Biochemist: The target is a DUF7681 family protein from Enterobacter soli, possibly just one domain of it.

Target sequence: MDRLKPNKKYNDEKHNLTARQKNSIARLREISRQFLGQLDKLGSDDADQFWLEIARTDIQTACNAACRAVENSDKTDE

Starting nanobody, numbered sequentially: QVQLVESGGGLVRTGGSLRLSCAASGSTSGIIFFKWYRQAPGLQREWIATIHIDKPNVYASSVEGRFTGSRENEETVYLYLNNLEPEDTAVYYCEVADKKERALYWGQGTQVTVSS

The two are predicted to dock like this:
């Protein structure tokens, strides 16, 4: 409840996503969340914190790009 | 070595806006990204935004659409906080990753308080 994600006005086009696109995005975000969870487990050990932070950044960037790819395929109405 | 100073926090009403700044100094040529984190009393630190030098910014779902990061130059970034809610009350921290030293640096934080 306390961390509800507000709808974003600059993302009005995202309200027109198909069910297939929504499912793909949800799966991508779940995979990213699981990856970050494994990195968090390594962070409680002697793992190199700089490289862990790089890995967190890279998975978050990759997930964002993949989600945009799914969203933009629908926005072209092709 | 990099030193970071956050600023721009304050007291604001629900629905209000603030601009946070993060200024880096020292040996800054190795910085590859700035991150914004926040920590509310009694809660774990939460990642909220990554501001890249050469890539699109990335945001946590909890703030996407309300918070916008920008880069003034290679040493200074901003975080624009819009449509603030009481749940956004926290100390906001800036972090940089520096590839030359293979090190992470943090500032001391700036307090944001959102009242009803």
């Amino acid at each position: 409840m306390d961390r509800l994600k507000p709808n974003k006005k600059y993302n009005d086009e995202k309200h027109n996503l198909t069910a297939r696109q929504k499912n793909s995005i949800a799966r991508l975000r779940e995979i990213s969340r699981q990856f970050l969870g494994q990195l968090d487990k390594l962070g409680s050990d002697d793992a190199d914190q700089f490289w862990l932070e790089i890995a967190r950044t890279d998975i978050q960037t990759a997930c964002n790009a993949a989600c945009r790819a799914v969203e933009n395929s629908d926005k072209t109405d092709e | 070595q990099v030193q970071l100073v956050e600023s721009g926090g304050g007291l604001v009403r629900t629905g209000g806006s603030l601009r946070l700044s993060c200024a880096a100094s020292g040996s800054t040529s190795g910085i590859i990204f700035f991150k914004w984190y926040r920590q509310a009393p009694g809660l774990q630190r939460e990642w909220i935004a990554t501001i890249h030098i050469d890539k699109p910014n990335v945001y946590a779902s909890s703030v996407e659409g309300r918070f916008t990061g920008s880069r003034e130059n290679e040493e200074t970034v901003y975080l624009y906080l819009n449509n603030l809610e009481p749940e956004d009350t926290a100390v906001y921290y800036c972090e940089v990753a520096d590839k030359k030293e293979r090190a992470l640096y943090w500032g001391q934080g700036t307090q944001v308080t959102v009242s009803s």

Structural biologist: Every structure and binding outcome here is a computed prediction, not a measurement.

Biochemist: Is binding diminished in the binder variant with K55→L and R102→W?

Structural biologist: Yes, predicted binding is diminished, so the starting design remains the incumbent. The binder's K55, in CDR2, only grazes the target's D58 and T61, while R102, in CDR3, packs against the target's F50 and W51. Trading these charged side chains for hydrophobic ones leaves no reliable pose, and neither substitution can be singled out.

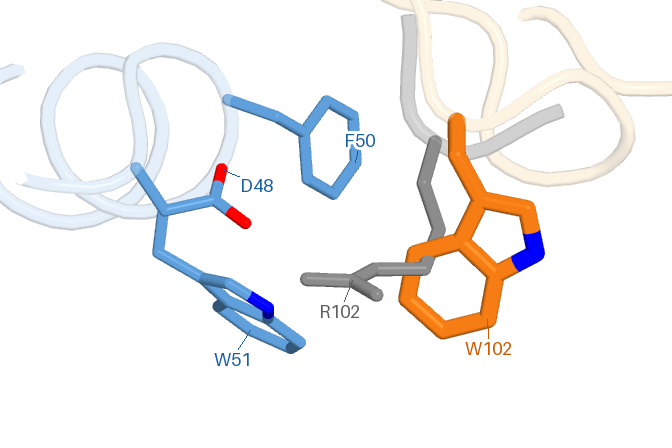
R102→W laid onto the earlier pose, with the old side chain gray, the new one orange, and target D48, F50 and W51 blue. Only one of the repeated predictions is pictured each time, with dashes for its possible hydrogen bonds; only those that persist from model to model count as bonds in the text.

Biochemist: Should I32→F with L104→I bind worse than the incumbent?

Structural biologist: Yes, it is predicted to bind worse. I32, in CDR1, brushes the target's I54, and L104, in CDR3, rests on its F50 and E53. Extra bulk at 32 or branching near the backbone at 104 might spoil the fit, but the variant's placement is too uncertain to tell.

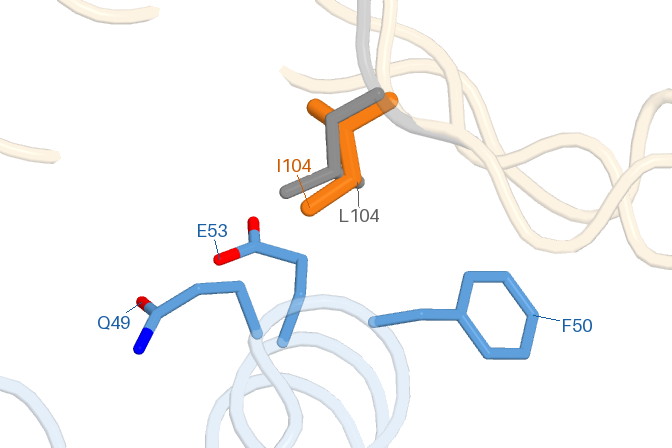
L104→I beside target Q49, F50 and E53.

Biochemist: Do H52→F and R102→K make a weaker binder?

Structural biologist: A stronger one, by prediction, and it becomes the incumbent. In CDR2, H52's hydrogen bond to the target's T61 gives way to F52 packing on its T57. K102 keeps the target's F50 but leaves W51, and the binder's V58 leaves the target's Q60. A nonpolar ring may suit threonine's methyl group, though the substitutions share the credit.

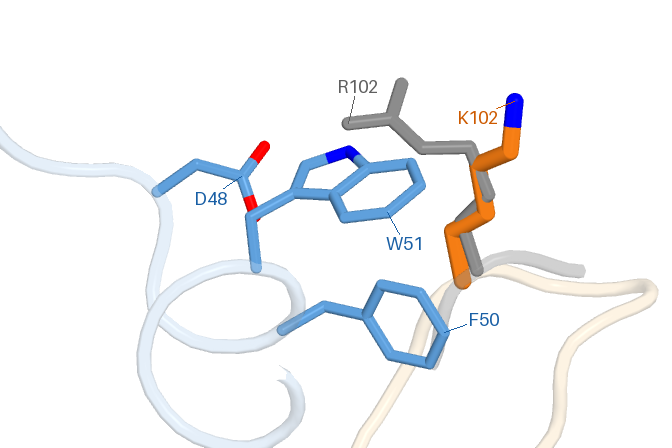
R102→K beside target D48, F50 and W51.

Biochemist: Is binding reduced with T50→S and K102→M?

Structural biologist: Yes, predicted binding falls sharply. The binder's T50, in CDR2, lightly touches the target's T57 and Q60, and K102 lies against its F50. The variant sheds a methyl group and a positive charge, and has no dependable pose to show which matters.

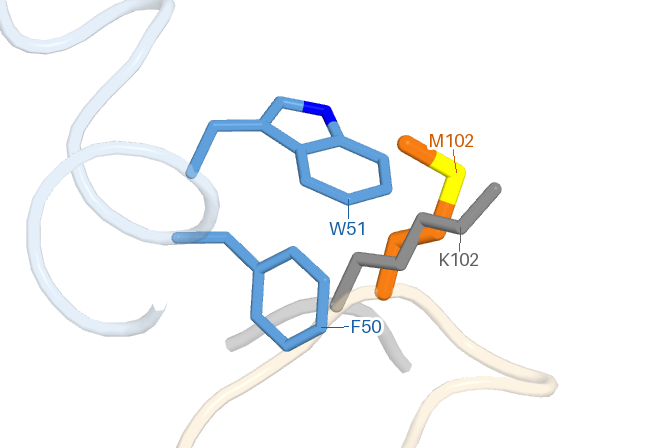
K102→M beside target F50 and W51.

Biochemist: Would F33→L with K99→R fall below the incumbent?

Structural biologist: Yes, it is expected to bind worse. F33, in CDR1, spreads across E53, I54 and T57 on a target helix, whereas K99, in CDR3, skims the target's F50. Leucine may cover that helix less well than a flat ring, but the pose is unresolved and the arginine could contribute.

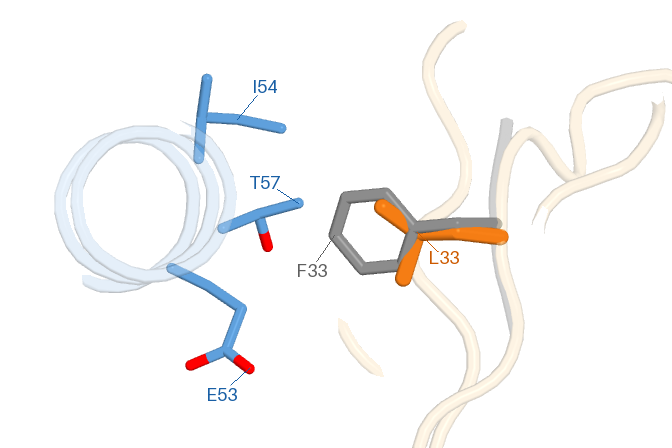
F33→L beside target E53, I54 and T57.

Biochemist: Does F52→M with E95→N weaken the binder?

Structural biologist: Yes, it is modelled as weaker. M52 reaches the target's T61 as well as T57. In CDR3, E95 presses against the target's like-charged E53, while neutral N95 hardly reaches it. The pose shifts: the binder's V58 swaps the target's N64 for Q60, and its A97 meets the target's F50. Lost packing at 95 or the lost ring may outweigh the charge relief.

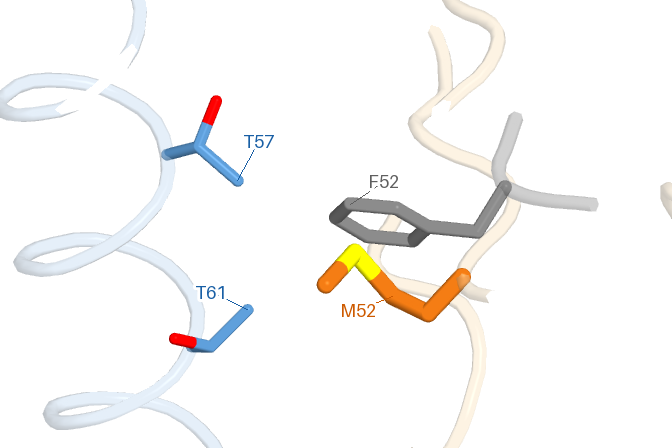
F52→M beside target T57 and T61.

Biochemist: Is binding diminished by I32→L alone?

Structural biologist: Yes, greatly, in the prediction. I32 only brushes the target's F50 and I54, yet its isomer leaves no credible pose. Such faint contacts don't explain the drop; perhaps isoleucine helps shape CDR1.

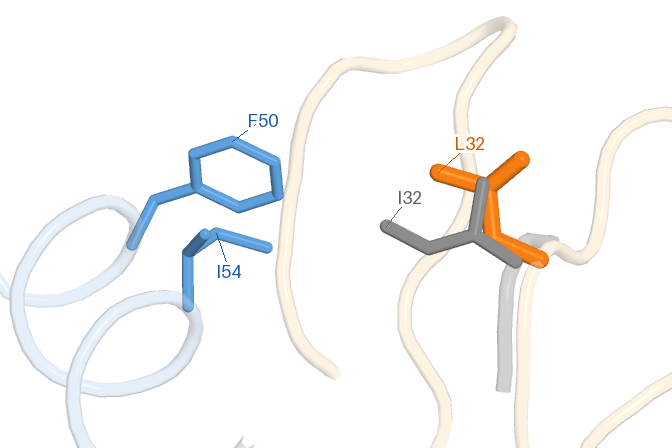
I32→L laid onto the earlier pose, beside target F50 and I54.

Biochemist: Should E95→L bind worse than the incumbent?

Structural biologist: No, it is predicted to bind better, and it takes over as incumbent. Leucine still packs on the target's E53, without placing a negative charge next to it. Removing repulsion while keeping the packing probably explains the gain; the earlier asparagine removed the charge but gave up most of the contact.

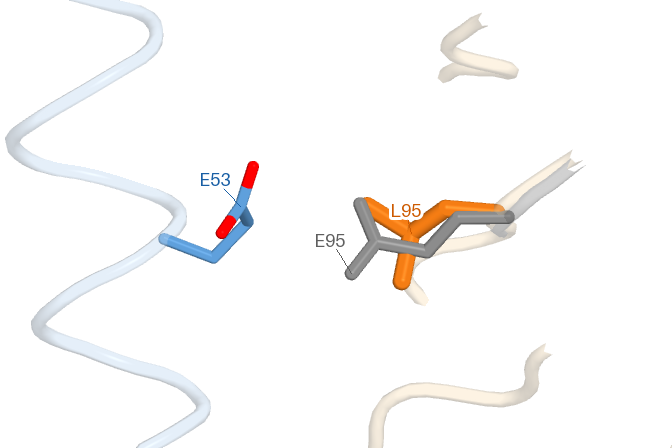
E95→L beside target E53.

Biochemist: Does L104→F make a weaker binder?

Structural biologist: Yes, a much weaker one, as computed. L104 nestles against the target's Q49, F50 and E53. Phenylalanine loses F50, and the binder's F33 also comes off the target's E53. The ring seems to fit this spot poorly and disturb nearby packing.

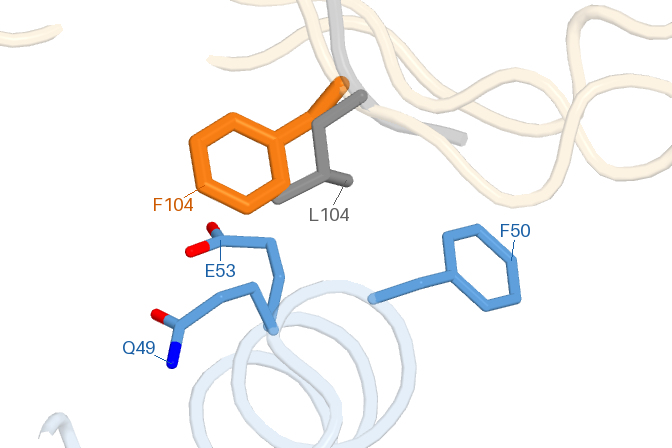
L104→F beside target Q49, F50 and E53.

Biochemist: Is binding reduced with I32→V and F33→W?

Structural biologist: Yes, the predicted loss is large. V32 has no lasting target contact. W33 meets the target's E53, I54 and T57 as phenylalanine does, but the pose moves and the binder's K35 loses its hydrogen bond to the target's Q60. Either the larger ring or the shorter neighbor could displace CDR1.

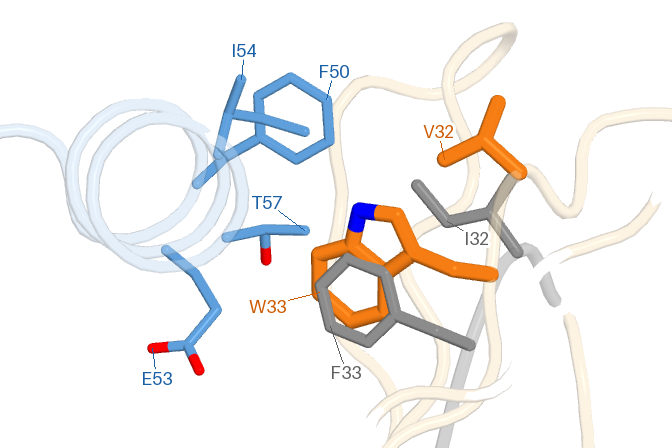
F33→W and I32→V beside target F50, E53, I54 and T57.

Biochemist: Would F33→R with K35→Q fall below the incumbent?

Structural biologist: Yes, far below in predicted binding. K35, in CDR1, forms a salt bridge with the target's E53, hydrogen-bonds to its T57 and Q60, and packs on T57. Glutamine cannot supply that charge, and arginine replaces the nonpolar ring at 33. Both plausibly hurt, though no trustworthy pose emerges.

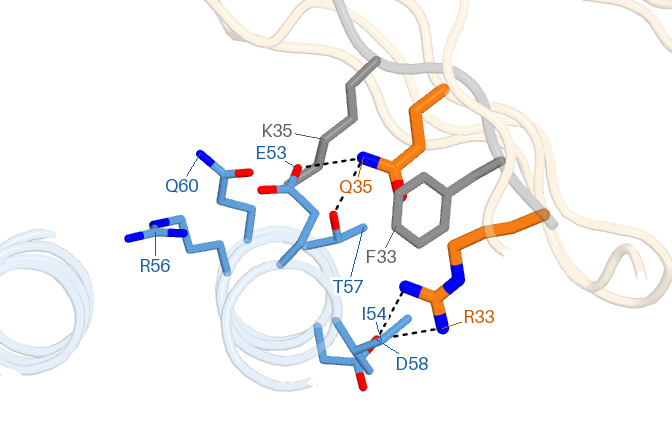
K35→Q and F33→R beside target E53, I54, R56, T57, D58 and Q60.

Biochemist: Does L95→Q weaken the binder?

Structural biologist: Yes, it is predicted to be weaker. Glutamine keeps the packing on the target's E53 and adds a hydrogen bond to it, but the binder's K35 loses its bond to the target's Q60. The new bond may not repay the cost of taking a polar group out of water.

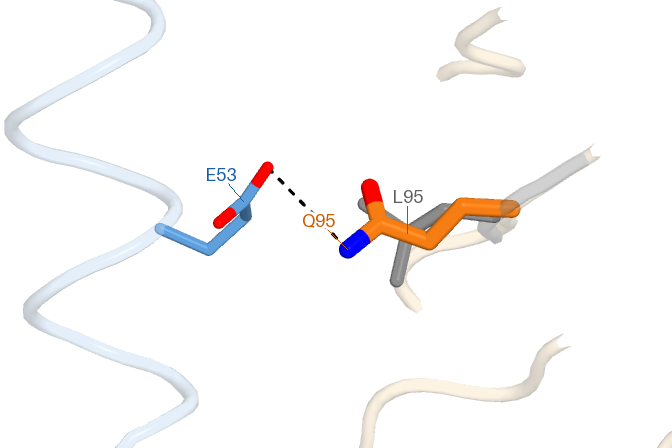
L95→Q beside target E53.

Biochemist: Is binding diminished with F33→S and D98→G?

Structural biologist: Yes, modelled binding is heavily diminished, with no settled pose. Serine is probably too small to replace the ring over the target's E53, I54 and T57. D98, in CDR3, only skims the target's F50, but glycine could also loosen that loop.

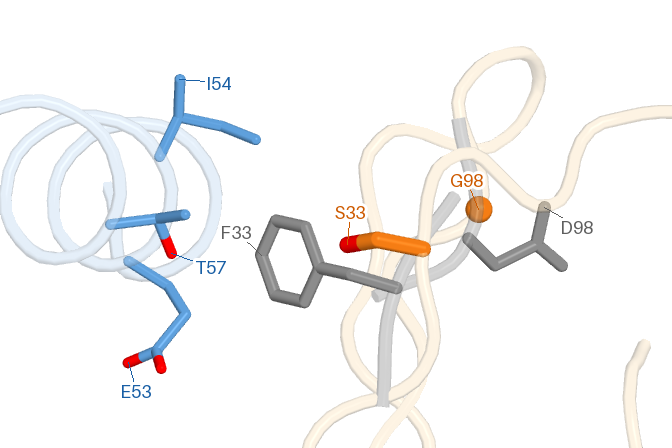
F33→S and D98→G, with target E53, I54 and T57.

Biochemist: Should D98→K with L104→K bind worse than the incumbent?

Structural biologist: Yes, far worse, by prediction. Position 98 reverses its charge at the edge of the target's F50, and 104 gains a charge where leucine packs against the target's Q49, F50 and E53. Losing that leucine is a plausible cause, but the variant has no reliable pose and neither substitution is isolated.

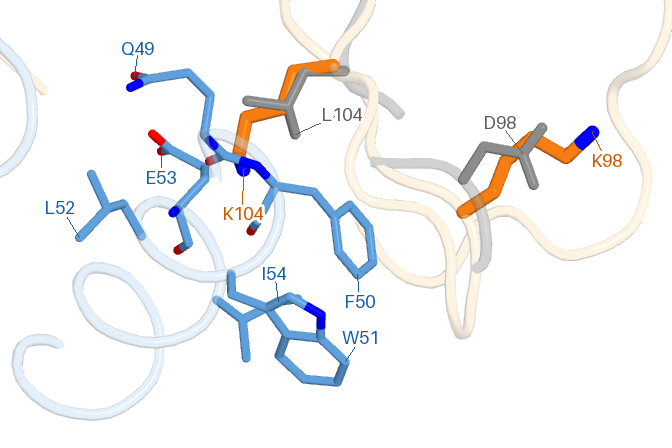
L104→K and D98→K laid onto the earlier pose, beside target Q49, F50, W51 and E53.

Biochemist: Do D98→N and A103→R make a weaker binder?

Structural biologist: No, it is predicted to be stronger, and this is the new incumbent. Both CDR3 positions only graze the target's F50, before and after, but the binder's K99 now packs against it. The loop may sit better, or its more positive charge may suit acidic target residues such as E53. The direct contacts don't settle it.

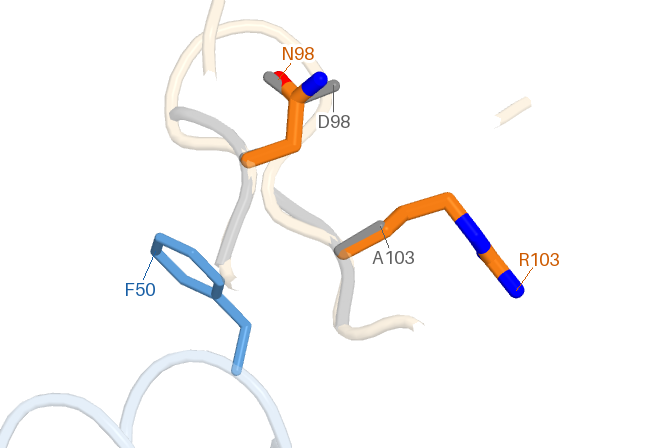
D98→N and A103→R beside target F50.

Biochemist: Is binding reduced by T50→S alone?

Structural biologist: No, predicted binding is about the same, and the incumbent stays. Serine touches the target's T57 and Q60 as lightly as threonine does, so the methyl seems dispensable. That points toward K102→M in the earlier paired loss, although the background has since changed.

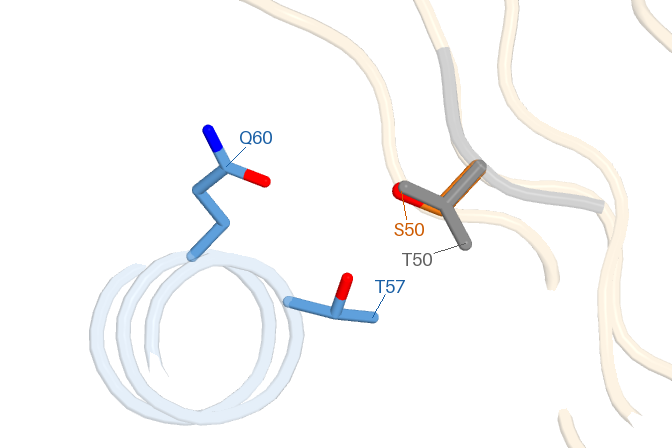
T50→S with the old binder laid onto the new pose, beside target T57 and Q60.

Biochemist: Would F33→S with K35→R fall below the incumbent?

Structural biologist: Yes, it is expected to bind far worse. R35 preserves lysine's salt bridge to the target's E53 and its hydrogen bonds to T57 and Q60. S33, however, makes no stable contact, and the binder's K99 comes off the target's F50. The missing ring is the likelier cause.

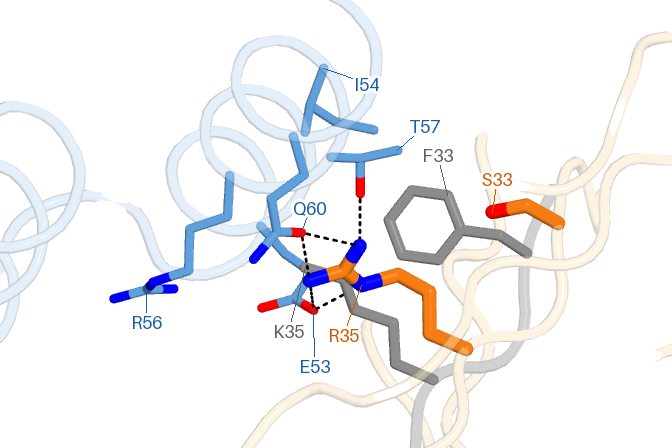
K35→R and F33→S beside target E53, I54, R56, T57 and Q60.

Biochemist: Does K99→M weaken the binder?

Structural biologist: No, it is equivalent in the prediction, so the incumbent stands. Methionine packs on the target's F50, as lysine does, and also reaches its W51. The long carbon chain may matter more here than the charge, and the added contact brings no clear gain.

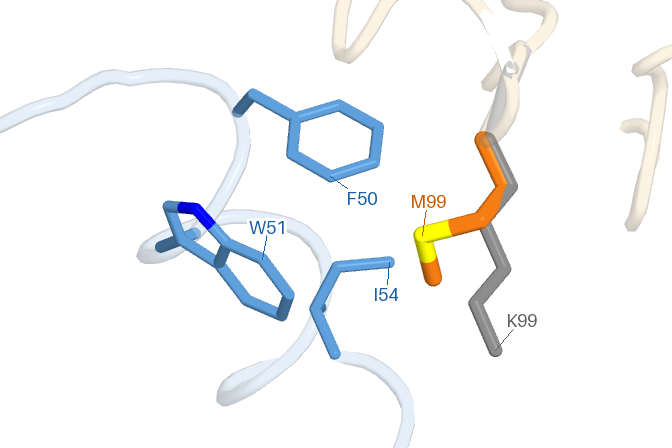
K99→M with the old binder laid onto the new pose, beside target F50, W51 and I54.

Biochemist: Which design is best overall?

Structural biologist: The one carrying H52→F, E95→L, D98→N, R102→K and A103→R. It is predicted to bind far better than the starting nanobody, with moderate confidence in its interface.

Final sequence: QVQLVESGGGLVRTGGSLRLSCAASGSTSGIIFFKWYRQAPGLQREWIATIFIDKPNVYASSVEGRFTGSRENEETVYLYLNNLEPEDTAVYYCLVANKKEKRLYWGQGTQVTVSS

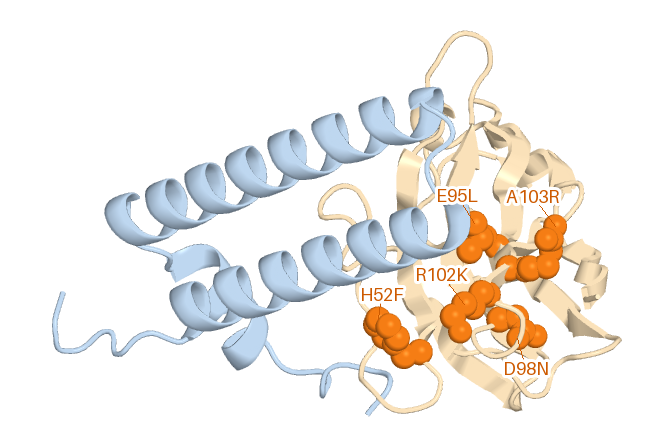
The whole final complex, with the target pale blue, the binder pale orange and side chains that differ from the start as orange spheres.

Biochemist: What does this target want from a binder?

Structural biologist: The predictions favor close packing along its helix, with a positive charge answering its E53. The binder's K35 supplies that charge and hydrogen-bonds to the target's T57 and Q60. Around it, they favor phenylalanine at binder position 33 and leucine at 95 and 104. The target's F50 and W51 take long side chains: lysine at binder position 102, and lysine or methionine at 99. Phenylalanine at 52, favored only alongside K102, covers the target's T57.

In the final model, the binder's Y37 also hydrogen-bonds to the target's E53, W47 rests on its Q60, V58 on its T61 and N64, and E64 pairs with its R68.

The predictions argue against an acidic or polar residue at binder position 95, a ring at 104, and disturbing I32. Every variant replacing F33 also fares worse, though always with a second substitution.